Q: How does a binder grip a site made of an exposed strand edge, whose backbone needs hydrogen-bond partners, and neighbouring helices that mix small hydrophobic side chains with charges? The target is a short-chain dehydrogenase/reductase family oxidoreductase from the Pseudomonas syringae group, and the binder is an 87-residue miniprotein.

Target: MAYSAAKGAIVQITKSLAEAYAPDNIRVNAVAPGWITTPLLAKIDDQPRIDRLLSRTPMRRFGSAEEVAKVIAFLASDAASFVTGVVLPVDGGYLTSAI

Starting binder: MTKDEILQEVAEKAGELILEEIPGAEFILAVKDNPKDGEEPAVLLIAMVKSEEHLPKIRKAIEKAFEEAKKKYPNFKIPPFKVILLN

Here is the predicted structure of the unmutated complex.
Amino acid sequence: MAYSAAKGAIVQITKSLAEAYAPDNIRVNAVAPGWITTPLLAKIDDQPRIDRLLSRTPMRRFGSAEEVAKVIAFLASDAASFVTGVVLPVDGGYLTSAI
Amino acid sequence: MTKDEILQEVAEKAGELILEEIPGAEFILAVKDNPKDGEEPAVLLIAMVKSEEHLPKIRKAIEKAFEEAKKKYPNFKIPPFKVILLN
């Protein structure tokens, strides 16, 4: 499991802020990206490490910064008007992996 | 284009640029919906990083997103936003 309970601060902060500010009509959500392709990552010549990361990712690929950014835009938009207090992983299923 | 839509675009671009520099960044997004009379719509993007060394990169990414928005929407006044270091 790539995300431990000891690193749950973003979850607690997000829920606390969402509850505290809901009366003010403020929604609070979080985005937790998984493994994201960057120029540096694209140059890694360590295929066994890449294979291990991909084997733990159900969608079998890395995400892009653009894919995460679109989730940010969604959470900022009216399409998310009843969404508050969640930490949304954008990780191709990595956190659901039992490996 | 409304102020809400421009703010969404700025938050989107800032997030994209931050992740290109700091792929481990996480984000908290606070959005004020349906502002009351006299209130402005607002979006606050909080980037969560684990080291102070990332702060200059985040500032540059946000400045770039603002520069792009100013070119696209020259009469739009972009509200201030904050970057917070959380360990």
């Amino acid at each position: 499991m790539a995300y431990s309970a000891a690193k749950g601060a973003i979850v607690q902060i997000t829920k606390s802020l969402a509850e505290a500010y809901a009366p003010d009509n403020i929604r609070v959500n979080a985005v937790a990206p998984g493994w994201i392709t960057t120029p540096l990552l694209a140059k890694i010549d360590d295929q066994p490490r890449i294979d291990r990361l991909l084997s733990r990712t159900p969608m079998r690929r890395f995400g892009s910064a653009e894919e995460v950014a679109k989730v940010i835009a969604f959470l900022a938009s009216d399409a998310a008007s009843f969404v508050t207090g969640v930490v949304l992983p954008v990780d191709g299923g990595y956190l659901t992996s039992a490996i | 284009m409304t102020k809400d839509e421009i703010l969404q675009e700025v938050a989107e671009k800032a997030g994209e640029l931050i992740l290109e520099e700091i792929p481990g960044a996480e984000f908290i997004l606070a959005v004020k919906d349906n502002p009351k009379d006299g209130e402005e719509p607002a979006v606050l993007l909080i980037a969560m990083v684990k080291s102070e060394e990332h702060l200059p990169k985040i500032r540059k990414a946000i400045e770039k997103a603002f520069e792009e928005a100013k070119k696209k929407y020259p009469n739009f006044k972009i509200p201030p936003f904050k970057v917070i270091l959380l360990n």

A: The starting model pairs the binder's first strand with the target's edge and lays its first helix across a target helix. All structures and binding outcomes here are computed estimates, and none has been measured.

Q: The first round is E12→W/L45→E. Does it bind better or worse than the start?

A: Worse; predicted binding drops. In the binder's first helix, E12 rests against target A69 and A73, whereas tryptophan meets A65 and A69, and binder Q8 loses target A76 and S77. On the second strand, glutamate gives up L45's faint contact with target I72. Either the bulk or the new charge could be responsible.

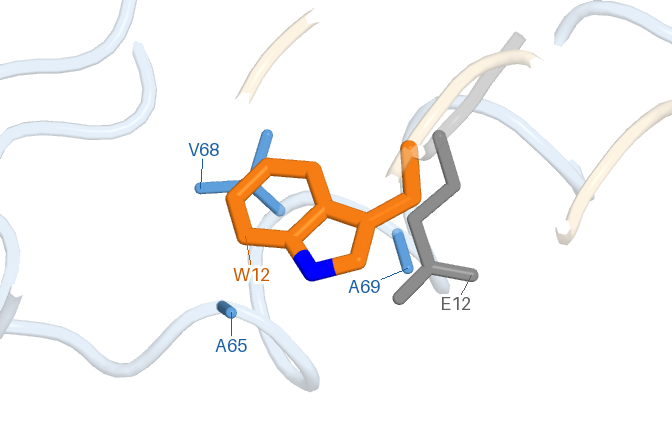
E12→W near target A65, V68 and A69, with the old side chain gray, the new one orange and target residues blue. The close-ups each come from a single predicted structure, whose polar contacts are dashed; some don't hold up in repeat predictions, and the text doesn't count them.

Q: How would L19→R/L29→F change engagement with the target?

A: It is predicted to weaken sharply, and no reliable bound arrangement emerges. Binder L19, in the helix, had covered target P33, A65 and V68, while L29, in the first strand, lay against target I72, L75 and A76. Arginine's charge and phenylalanine's bulk may each suit these hydrophobic patches poorly.

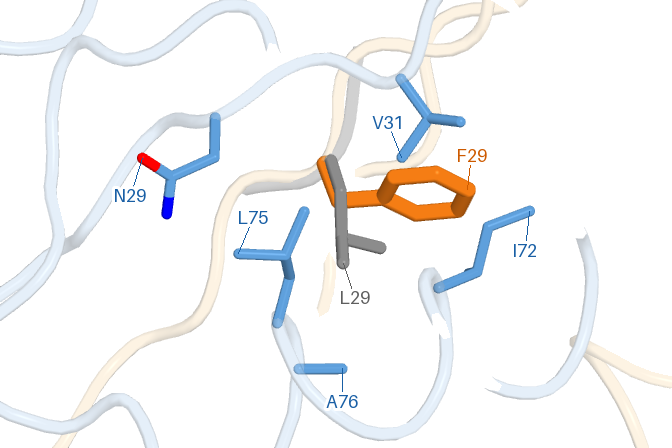
L29→F with target N29, V31, I72, L75 and A76.

Q: Is V31→W/N34→Y an improvement or a regression?

A: A predicted regression. Tryptophan keeps the binder strand's contacts with target R27 and A76 and adds a hydrogen bond to the A76 backbone. In the following loop, tyrosine loses N34's light touch on target N25. These changes don't clearly explain the decline.

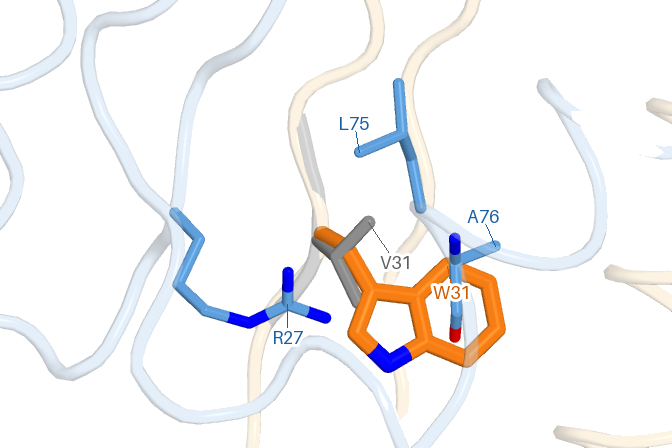
V31→W beside target R27, L75 and A76.

Q: Would A11→S/E16→V bind better or worse than the running best?

A: Far worse in the prediction, with no dependable placement on the target. Binder A11 had grazed target I72, and E16 had met target A65 and E66. Serine and valine both favor helices less than the residues they replace, so the binder's helix may suffer.

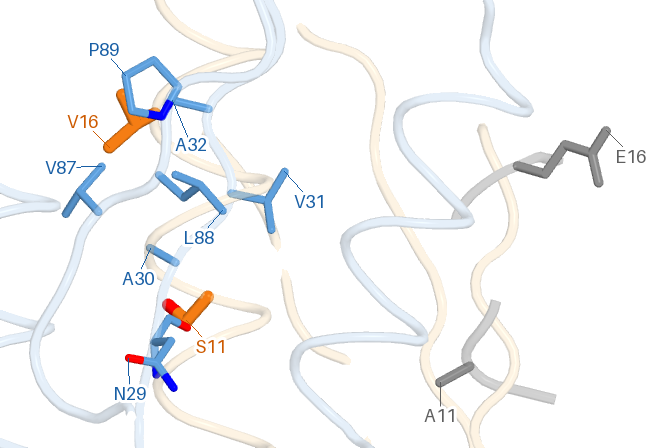
A11→S/E16→V laid onto the earlier pose, with target residues including N29, V31, V87 and L88.

Q: What does I28→Y/K50→W do to engagement?

A: It weakens the modelled engagement. Tyrosine keeps the binder strand against target I10 and I13 and extends to T14 and A30, but binder M48 loses target I10 and binder L29 loses target A76. The ring may displace its neighbours. Loop position 50 makes no lasting contact either way.

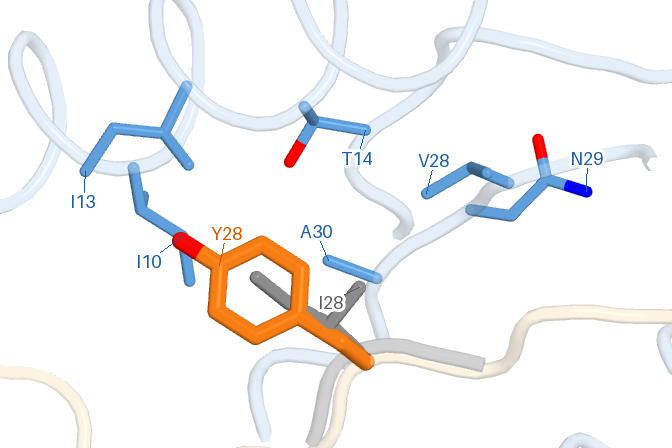
I28→Y among target I10, I13, T14 and A30.

Q: Is E12→I/A25→L a step forward or back?

A: A step back, as computed. Isoleucine retains target A69 and A73 and adds K70, while leucine in the loop before the binder's first strand only skims target V31 and P33. Binder L29 again loses target A76. The added hydrophobic surface brings no evident benefit.

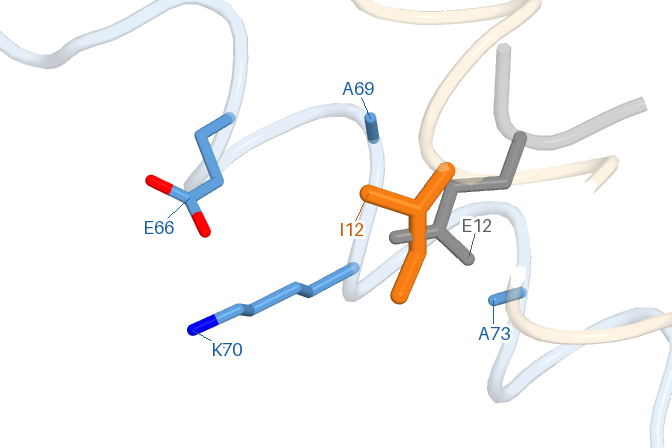
E12→I facing target E66, A69, K70 and A73.

Q: I'm deciding whether to order A11→T/E16→Q. Does it bind better or worse?

A: Better; predicted binding improves, and both swaps enter the running best. Threonine grazes target I72 just as alanine did. Glutamine keeps target A65 and E66, adds A69, and removes a negative charge beside E66. Relieving that repulsion is a plausible reason, though neither swap is isolated. Binder E26 also gains a salt bridge to target K7, while binder L29 loses target L75.

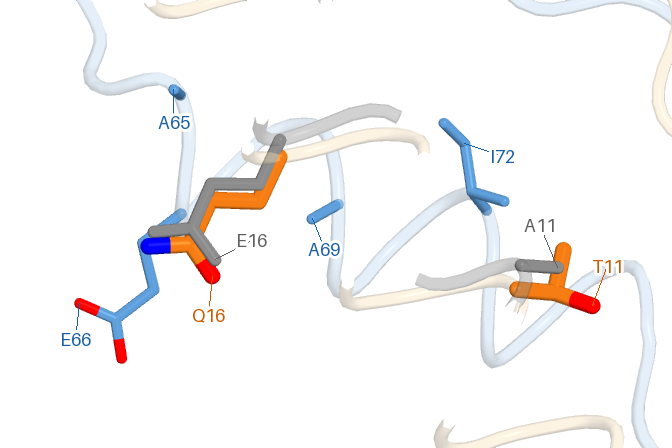
A11→T/E16→Q with target A65, E66, A69 and I72.

Q: How would L29→M/A30→E change engagement?

A: Predicted engagement is essentially unchanged, so the running best stands. Methionine preserves the backbone bond to target N29 and the contact with I72, adding target A30 and L75. Glutamate settles against target Y21 and V28, where alanine only brushed the strand. Binder D33 loses its backbone bond to target N25 and its packing against R27, perhaps offsetting those gains.

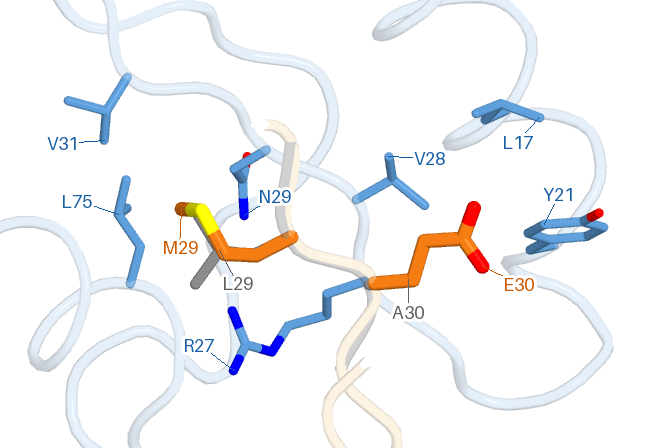
L29→M/A30→E with target Y21, V28, N29 and L75.

Q: Is N34→R/M48→I an improvement or a regression?

A: A predicted improvement, and both swaps are carried forward. Binder N34 only brushed target N25, whereas R34 hydrogen-bonds to it through the backbone. On the binder's second strand, isoleucine meets target I10 as methionine did, and its branched shape suits a strand. Either could help, although binder D33 loses its packing against target R27.

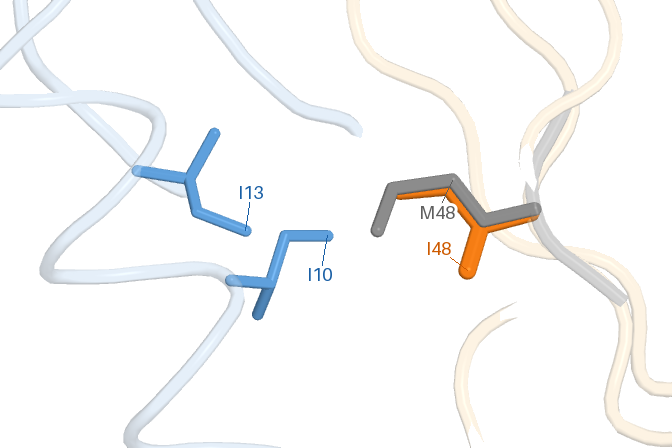
M48→I next to target I10 and I13.

Q: Does E12→M/R34→L bind better or worse than the new running best?

A: Worse; expected binding falls. Methionine touches the same target A69 and A73 as glutamate, while leucine loses the loop's hydrogen bond to target N25. That bond may matter, but this is also the third losing variant with a hydrophobic residue at binder position 12.

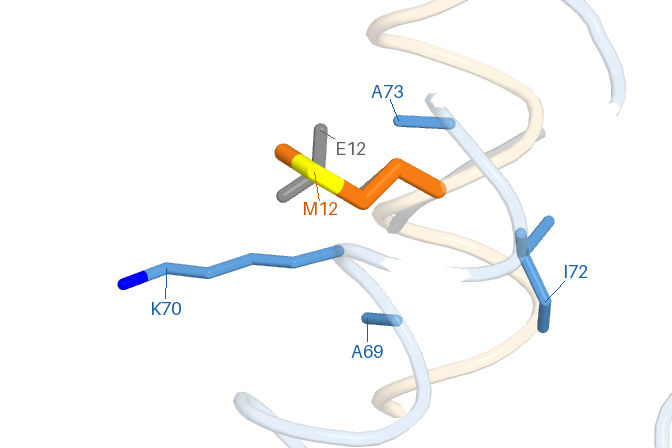
E12→M by target A69, K70, I72 and A73.

Q: What happens to engagement with Q16→K/F27→H?

A: It weakens greatly in the model. Lysine keeps only target A65, losing E66 and A69 despite carrying the opposite charge to E66. In the binder's strand, histidine retains the backbone bond to target V31 and the contact with I72, but its smaller, polar ring may cover that hydrophobic spot less well.

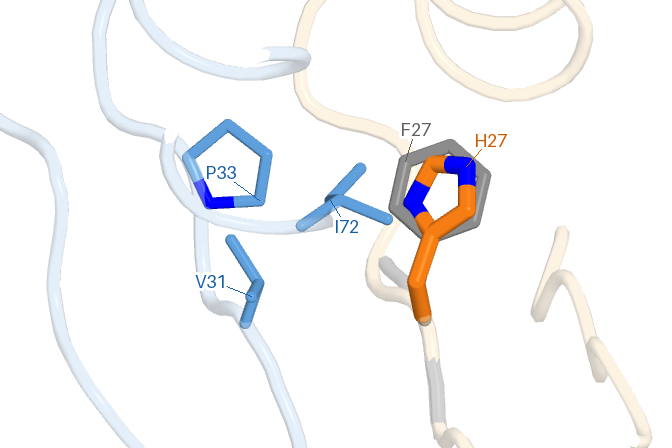
F27→H with target V31, P33 and I72.

Q: Is F27→H/D33→R a gain or a loss?

A: A large predicted loss. The binder shifts, and histidine leaves target V31 and I72 for K7, I10 and A32. Arginine at binder position 33 touches target I26 but gives up aspartate's salt bridge to R27. Histidine is common to two steep declines, which casts suspicion on it, though the charge reversal could contribute here.

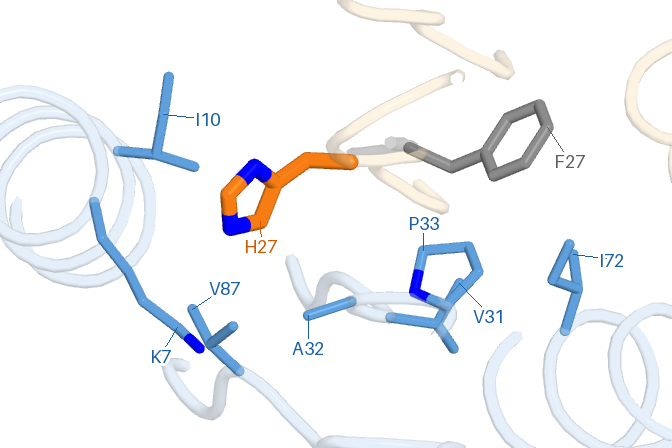
F27→H amid target K7, I10, V31, A32 and I72.

Q: Would F27→L/V31→E bind better or worse?

A: Worse, according to the prediction. Leucine keeps the backbone bond and target I72, and glutamate forms a salt bridge with target R27 while still touching A76. The contacts don't explain the drop, though both new residues generally favor strands less than those they replace.

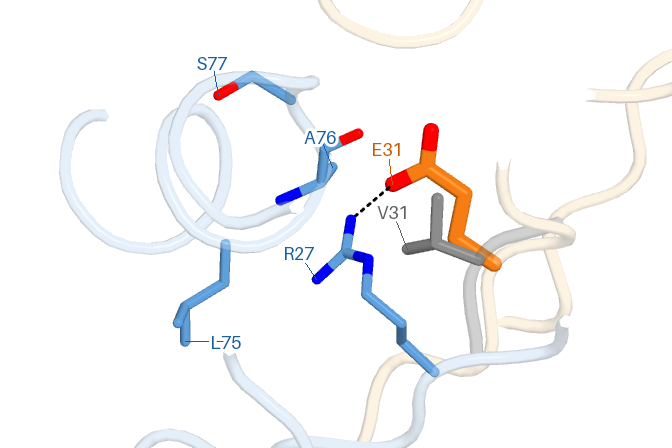
V31→E near target R27, L75, A76 and S77.

Q: How does Q8→R/V31→I affect engagement?

A: Computed engagement weakens. In the binder's helix, arginine meets target A76 and S77 as glutamine did. Isoleucine keeps target A76 and the backbone bond to R27, but loses valine's packing against R27, which binder D33 picks up. Valine may simply fit better, though the added positive charge could also count.

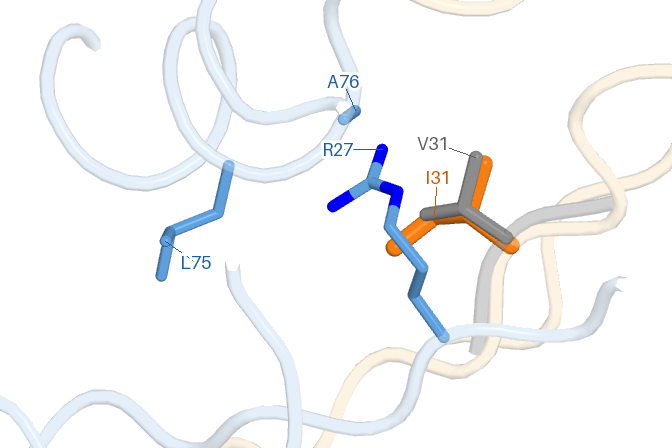
V31→I with target R27, L75 and A76.

Q: Is L19→Y/E26→R an improvement or a regression?

A: A severe predicted regression. Tyrosine still covers target P33, A65 and V68, but binder Q16 loses target A65 and E66, suggesting that the ring props the helix away. At the start of the binder's strand, arginine keeps target I10, loses P33 and puts positive charge in the region of target K7.

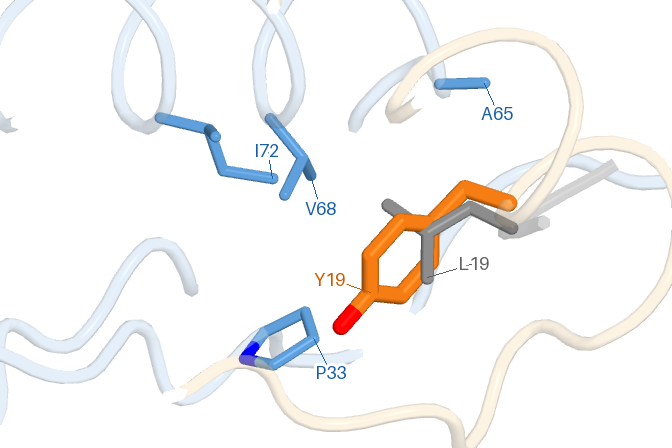
L19→Y against target P33, A65, V68 and I72.

Q: Should I expect E20→A/I28→T to bind better or worse?

A: Far worse, by the model's estimate. Alanine loses the binder helix's faint contacts with target T38 and A65. Threonine gains a hydrogen bond to target T14 but gives up isoleucine's hold on I10 and I13, probably a poor trade on a hydrophobic patch. Binder E12 and Q16 also lose target A73 and A65, respectively.

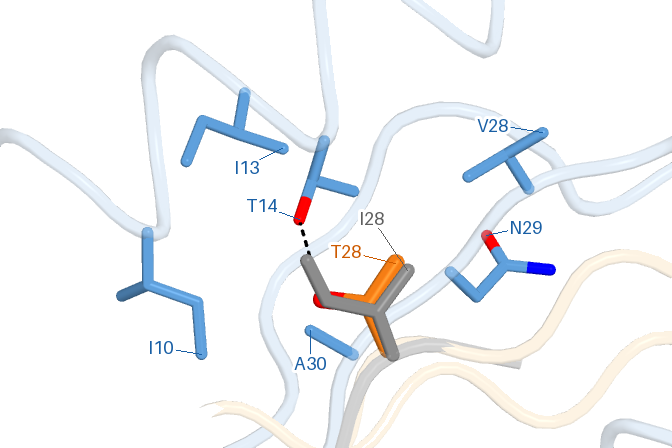
I28→T with target I10, I13 and T14.

Q: What would A25→L/E26→Q do to engagement?

A: It is predicted to weaken. Leucine again only skims target V31 and P33. Glutamine keeps target I10 and trades P33 for A32, while binder I48 loses target I10. Both variants that remove binder E26's negative charge lose, but so do both with L25, leaving the cause open.

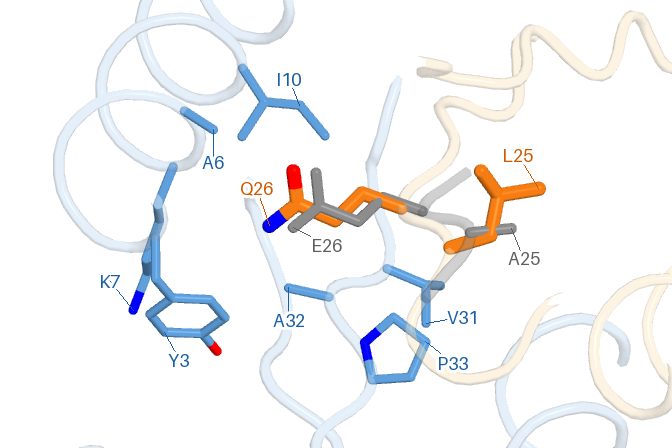
A25→L/E26→Q with target K7, I10, V31, A32 and P33.

Q: Which design comes out best overall?

A: The one carrying A11→T/E16→Q/N34→R/M48→I, which has a confidently modelled interface and better predicted binding than the start.

Final binder: MTKDEILQEVTEKAGQLILEEIPGAEFILAVKDRPKDGEEPAVLLIAIVKSEEHLPKIRKAIEKAFEEAKKKYPNFKIPPFKVILLN

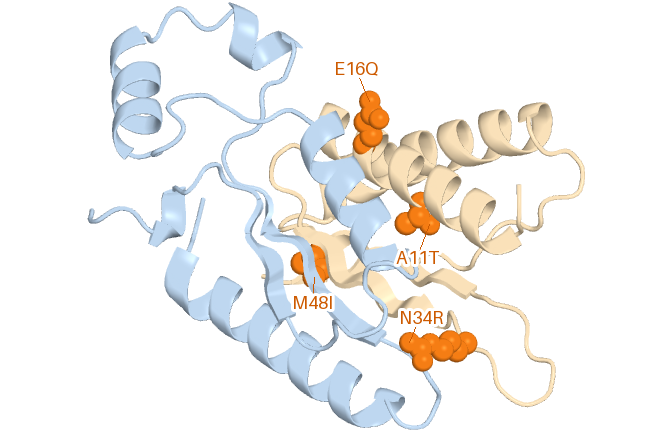
The whole final complex, with the target pale blue, the binder pale orange and side chains that differ from the start as orange spheres.

Q: What does this target want from a binder?

A: The predictions favor a strand whose F27, L29 and V31 pair through their backbones with target V31, N29 and R27, respectively. Moderately sized hydrophobic side chains surround that pairing: binder F27 and L29 cover target I72, I28 and I48 cover target I10, and L19 covers target P33, A65 and V68. Methionine appears tolerated at binder position 29, while valine outperforms every replacement tried at 31.

Toward the edges, they favor polar residues: binder Q8 and E12 along the target helix, neutral Q16 beside target E66, an acidic E26, D33 opposite target R27, and R34 with its backbone bond to target N25.

They disfavor variants with larger rings at binder positions 19, 28, 29 or 31, polar replacements at 19, 27 or 28, and hydrophobic replacements at 12. Because every round changes two residues, these preferences are inferences, and an added hydrogen bond or salt bridge does not guarantee better predicted binding.